# Reshaping a helical minibinder against a Moraxella MerR-type domain

A glutamine near the end of a helix is the most distinctive residue of this site, a polar side chain that the starting binder surrounded largely with hydrophobic ones. It belongs to an HTH merR-type domain-containing protein from Moraxella, and the binder was a 91-residue miniprotein.

Target sequence: MIKWLNIIEFANALGISRNTFKKYYLNAIPPQRKTGNRMYWTSDTVEKTIKQVQSGELIINTQSTHNINNI

Starting binder: NKKKEKKKLRSLRKQIRIQIRTVVNVFTNKKKGPSIRSVRRILRRLVRRLLRRFAKLLKSKKQRRKLRRFARRMARKYFRRFVKIYKKKKQ

A model of the two together, with the target as the first chain:
Amino acid sequence: MIKWLNIIEFANALGISRNTFKKYYLNAIPPQRKTGNRMYWTSDTVEKTIKQVQSGELIINTQSTHNINNI
Amino acid sequence: NKKKEKKKLRSLRKQIRIQIRTVVNVFTNKKKGPSIRSVRRILRRLVRRLLRRFAKLLKSKKQRRKLRRFARRMARKYFRRFVKIYKKKKQ
Repeated sequence: MIKWLNIIEFANALGISRNTFKKYYLNAIPPQRKTGNRMYWTSDTVEKTIKQVQSGELIINTQSTHNINNI
Repeated sequence: NKKKEKKKLRSLRKQIRIQIRTVVNVFTNKKKGPSIRSVRRILRRLVRRLLRRFAKLLKSKKQRRKLRRFARRMARKYFRRFVKIYKKKKQ
């Protein structure tokens, strides 16, 4: 059975606020399922992200690839 | 322009702080987390990767030094926080 996590649950798993998740992580880890404004990720994706953070492999940029200093 | 470069430094500091804090929070939230030695190693590696990516965005050698010092200070700060919490869990 596939378990789905919302943005609050994902942010809690990373130990950050919802607003911090939206600002720094959302563009790097777009939702796998979206119903209106509600965003969802599988538990497998959340665990993979946590492992990438634990290994130090995940590095994010603010403003995503659309940053004015990044062409 | 010095004003624009200072704004960039502040933004990069925020990103570094957030990413270091996030790594530590993930480890702190685990019931069975990594050893203190492992966390130290991971944070050292993370700082190196962050500086490699972010320092080149700064033109000034002085500002690159400021960013490096800040990143190391944040890593030490959150590492100490992890150690405190880790030791409390062992009680």

All structures and outcomes here were computed, so the verdicts reflect predictions rather than measured affinities.

The binder's first helix lay across target Leu14, Ile16, Tyr24, Tyr25, Val53 and that glutamine, Gln54. Its second helix reached the target loop around Gly56 and Ile59. Each variant was made from the incumbent, the best design up to that point, and compared with it.

## 1. R21K

Binder Arg21, in the first helix, only grazed target Ile16 and Thr20. With lysine there, the predicted stability of the complex was essentially unchanged, and the incumbent stayed. Lys21 found no lasting contact, and the pose shifted. Exchanging positive side chains at such a marginal position probably mattered little.

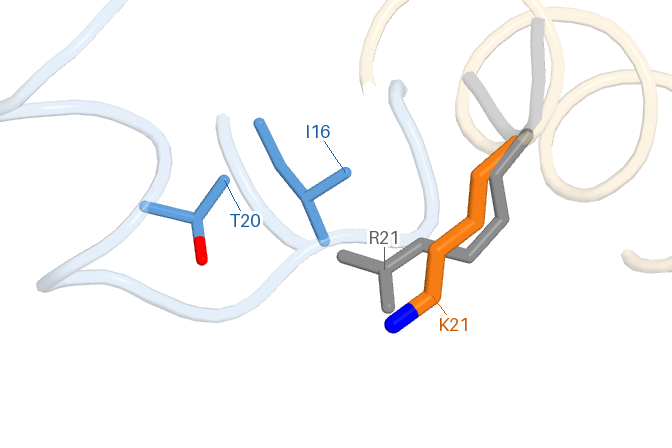
R21K beside target Ile16 and Thr20, with the old side chain in gray, the new one in orange and target residues in blue. Throughout, dashed lines are the polar contacts of just the one model drawn; the text counts only contacts that most of the models share.

## 2. K30Q

Lys30, in the binder loop after the first helix, rested against target Gln54. Glutamine was predicted to stabilize the complex and was carried forward. Gln30 hydrogen-bonded to Gln54, while binder Phe54 gained packing on target Asn61. An amide can both donate and accept hydrogen bonds, which may have made it a better partner for another amide.

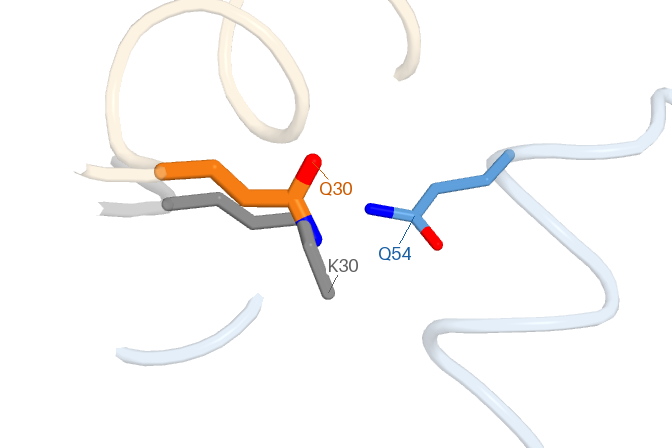
K30Q with target Gln54.

## 3. S11T

Ser11, in the binder's first helix, brushed target Gln63. The substitution was predicted to destabilize the complex and was dropped. Thr11 packed on target Ile68, but the pose moved and binder Gln15 lost its hydrogen bond to the backbone of target Thr62. The extra methyl group may have favored a less useful register.

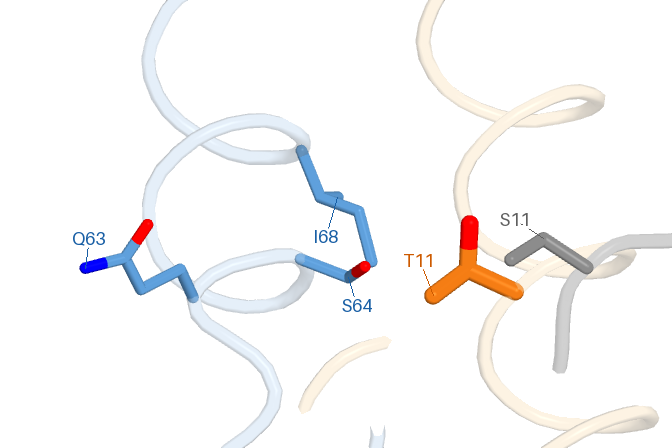
S11T near target Gln63, Ser64 and Ile68.

## 4. I42L

Binder Ile42, in the second helix, lay in loose contact with target Gln54, Ser55 and Gly56. Leucine was predicted to destabilize the complex, so isoleucine remained. The variant could not be docked reliably, and the faint original contacts do not explain why so conservative a change mattered.

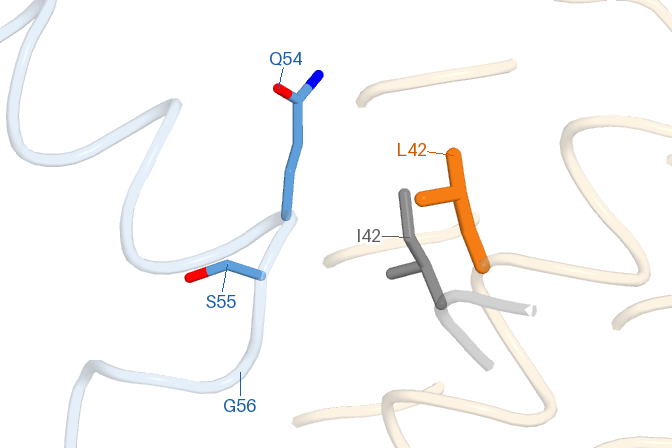
I42L near target Gln54, Ser55 and Gly56.

## 5. Q15D

Gln15, in the binder's first helix, packed on target Tyr24 and Thr62 and hydrogen-bonded to both the side chain and backbone of Thr62. The aspartate variant became the incumbent, as it was predicted to stabilize the complex.

Asp15 kept those contacts and added a hydrogen bond to Tyr24. A short carboxylate is a strong acceptor, plausibly well matched to the hydroxyls and backbone NH groups here. Elsewhere, binder Arg49 gained a bond to the backbone of target Ser55, although binder Thr22 and Gln30 lost theirs to target Tyr25 and Gln54. Binder Lys14 also came close to the like-charged target Lys23.

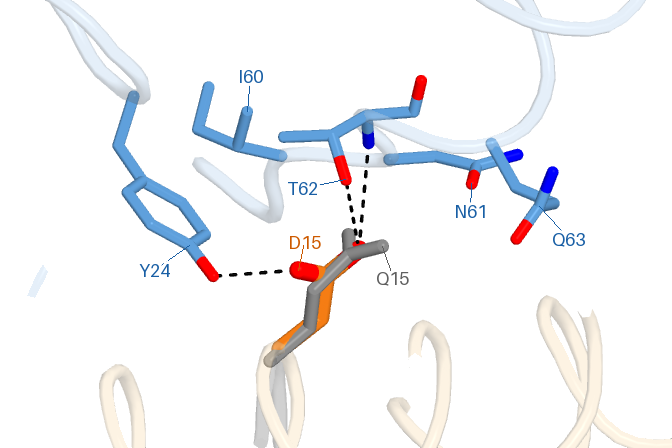
Q15D among target Tyr24, Ile60, Asn61, Thr62 and Gln63.

## 6. R49N

From the second helix, binder Arg49 hydrogen-bonded to the backbone of target Ser55 and Gly56 and packed on Gly56. Asparagine was predicted to destabilize the complex severely and was rejected. Asn49 merely packed on target Ile59. It probably lacked the reach and the multiple donors that let arginine engage the exposed carbonyls at the end of a helix.

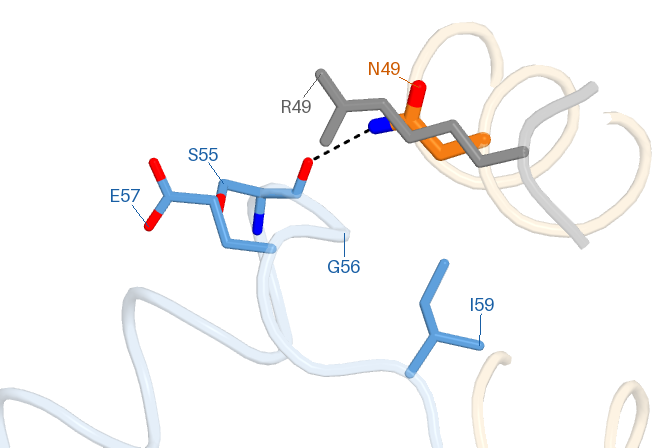
R49N with target Ser55, Gly56, Glu57 and Ile59.

## 7. I42K

Binder Ile42 was by now only skimming target Gln54. The prediction was that lysine would stabilize the complex, and it was adopted. Lys42 hardly touched Gln54 either, but binder Gln30 recovered its hydrogen bond to that residue and binder Leu46 packed on target Ile59. The benefit seems to have been indirect, perhaps because a polar residue suited this largely exposed spot better than isoleucine or leucine.

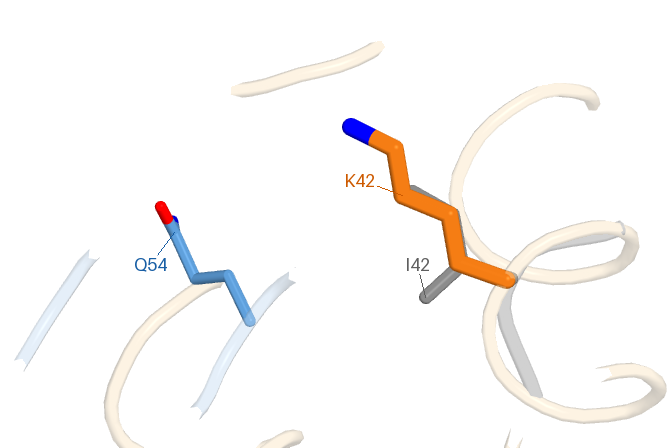
I42K beside target Gln54.

## 8. R49H/L57K

Both substitutions fell in the binder's second helix. Arg49 was bonded to the backbone of target Ser55 and Gly56 and packed on Gly56 and Ile59, while Leu57 just reached target Asn61. Together they were predicted to destabilize the complex greatly, and neither was kept. No dependable binding mode emerged. Losing arginine's backbone bonds is a likely cause, given R49N, but a contribution from Lys57 cannot be excluded.

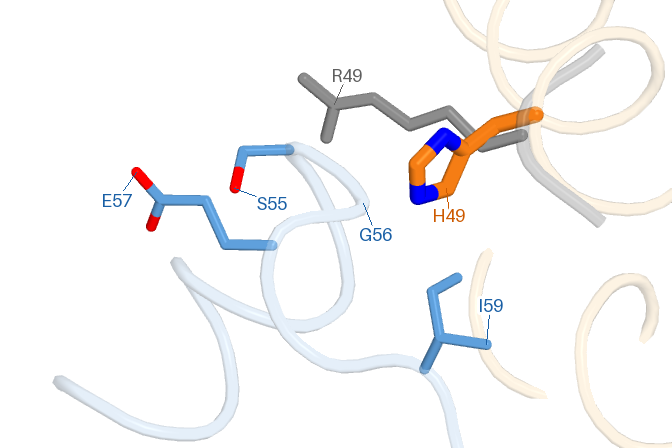
R49H with target Ser55, Gly56, Glu57 and Ile59.

## 9. K42E/R49W

This variant reversed the charge of binder Lys42, at the fringe of target Gln54, and put a bulky ring in place of Arg49, the partner of the target's Ser55 and Gly56 backbone. A large predicted destabilization of the complex left the incumbent in place. The model could not settle on a placement. Tryptophan is unlikely to reproduce arginine's hydrogen bonding, though its effect was not separated from that of Glu42.

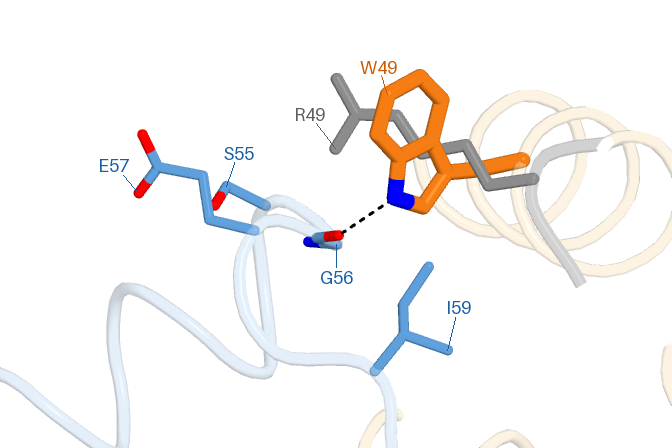
R49W with target Ser55, Gly56, Glu57 and Ile59.

## 10. Q19N

Binder Gln19, in the first helix, packed on target Ile60 and hydrogen-bonded to its backbone. Shortening it by one methylene was predicted to stabilize the complex, giving a new incumbent.

Asn19 preserved both interactions and also packed on target Ile59. Binder Ile18 gained contact with target Thr20, and binder Thr22 regained its packing and hydrogen bond with target Tyr25. Binder Asp15 let go of target Tyr24, and the two lysines moved apart. The shorter amide may have let the helix seat more snugly.

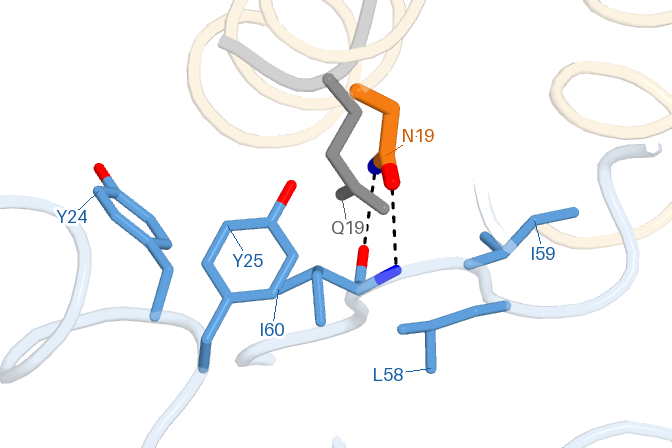
Q19N among target Tyr24, Tyr25, Leu58, Ile59 and Ile60.

## 11. K42S

Binder Lys42 still made only glancing contact with target Gln54. Serine was predicted neither to stabilize nor to destabilize the complex appreciably, so lysine stayed. Ser42 was similarly remote, suggesting that the earlier gain needed neither lysine's charge nor its length.

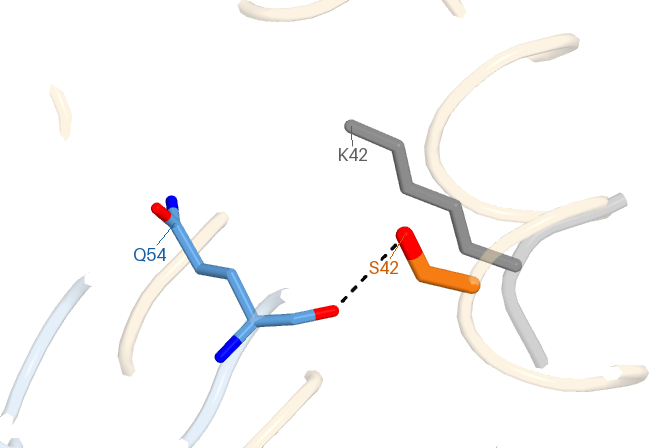
K42S beside target Gln54.

## 12. N19Y

Binder Asn19 sat against target Ile59 and Ile60, bonded to the latter's backbone. Tyrosine was predicted to destabilize the complex drastically and was discarded. The variant had no trustworthy pose. A large ring probably could neither fit where glutamine and asparagine had nor replace their backbone bond.

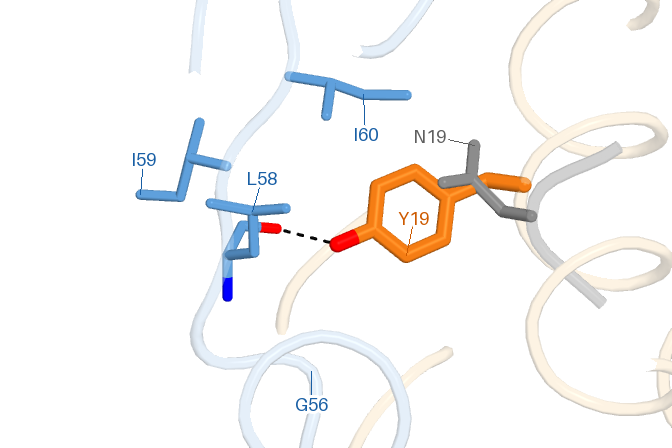
N19Y near target Gly56, Leu58, Ile59 and Ile60.

## 13. K14F

Lys14, in the binder's first helix, scarcely met target Tyr24. Phenylalanine was predicted to destabilize the complex, and the incumbent was retained. Phe14 remained just as peripheral, so an aromatic neighbor brought no real ring packing. The contacts leave the loss unexplained.

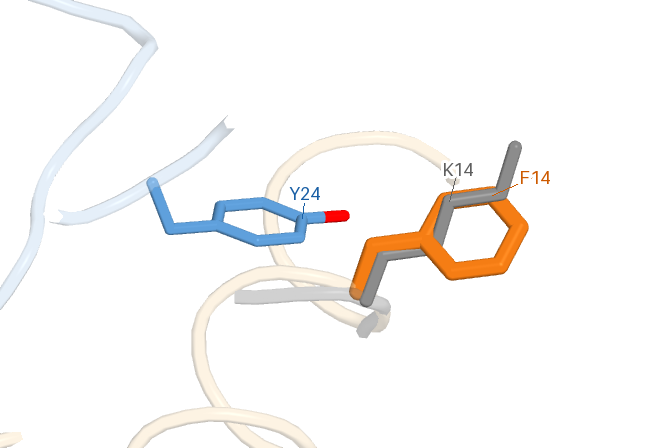
K14F beside target Tyr24.

## 14. D15P

Binder Asp15 packed on target Thr62 and hydrogen-bonded to its side chain and backbone. Proline was not carried forward, because it was predicted to destabilize the complex. Pro15 kept the packing but neither bond, a loss that new contact between binder Ile18 and target Ile60 apparently did not offset. Proline also lacks a backbone NH and may have strained the helix.

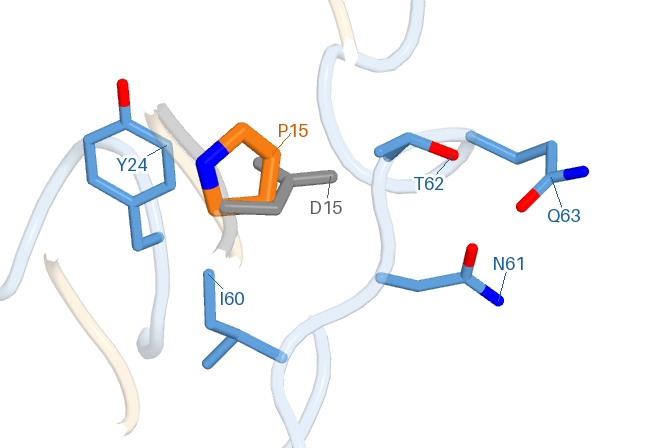
D15P among target Tyr24, Ile60, Asn61, Thr62 and Gln63.

## 15. F54N

Binder Phe54, in the second helix, covered target Ile59 and Asn61. Predicted to destabilize the complex, the asparagine variant was set aside. Asn54 hydrogen-bonded to Asn61 but left Ile59, on which binder Leu46 and Arg49 now packed. The new bond was probably worth less than the ring's broad nonpolar contact.

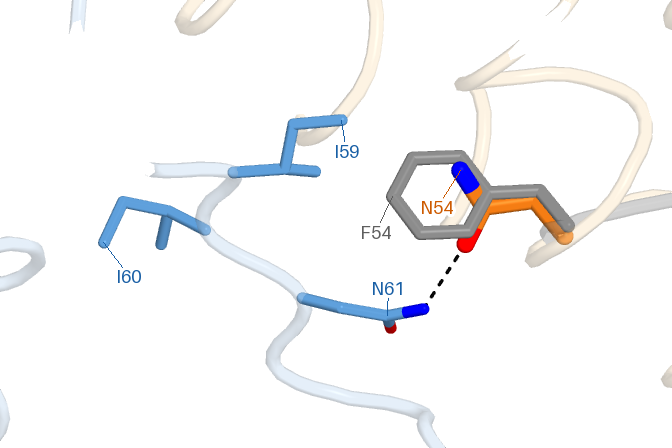
F54N with target Ile59, Ile60 and Asn61.

## 16. V23N/N29R

In the binder's first helix, Val23 packed on target Val53 and Asn29 hydrogen-bonded to the backbone of target Asn12. The pair was predicted to stabilize the complex and was kept.

Asn23 bonded to the backbone of target Val53 and Gln54, while binder Val26 took up packing on Val53. Arg29 maintained the bond to Asn12. Satisfying more carbonyls at the helix end is an attractive explanation, but neither substitution was tried alone, so neither can be given the credit.

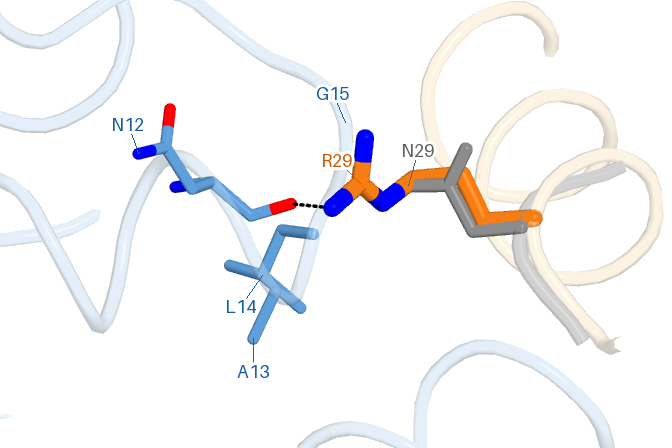
N29R with target Asn12, Ala13, Leu14 and Gly15.

## The resulting design

The best design carried Q15D/Q19N/V23N/N29R/K30Q/I42K. Its modelled interface was confident, and it was predicted to form a far more stable complex than the starting binder.

Final binder: NKKKEKKKLRSLRKDIRINIRTNVNVFTRQKKGPSIRSVRRKLRRLVRRLLRRFAKLLKSKKQRRKLRRFARRMARKYFRRFVKIYKKKKQ

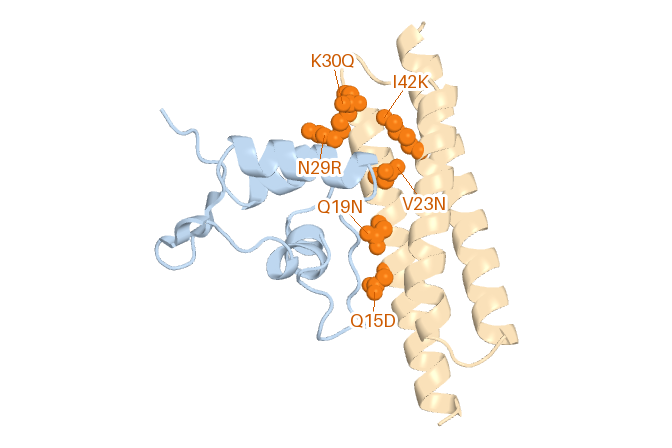
The whole final complex, with the target in pale blue, the binder in pale orange and the side chains that differ from the start as orange spheres.

## What this target wants

The predictions favor polar side chains that reach the target's exposed backbone. The clearest cases were binder Arg49 at target Ser55 and Gly56, a compact amide at binder position 19 for target Ile60, and aspartate at position 15 for target Thr62. Glutamine at position 30 suited the target's Gln54 side chain. Binder Asn23 and Arg29 also bonded to backbone, but were favored only as a pair.

Packing completed the modelled interface. Binder Leu50, Arg53 and Phe54 covered target Ile59, while binder Ile18, Thr22 and Val26 met the patch around target Leu14, Ile16, Tyr24, Tyr25 and Val53. Of these binder positions only 54 was tested, and its ring was preferred to an amide. At position 42, either lysine or serine served.

The predictions argue against replacing binder Arg49, and against tyrosine at 19, proline at 15, threonine at 11, phenylalanine at 14, or leucine or isoleucine at 42.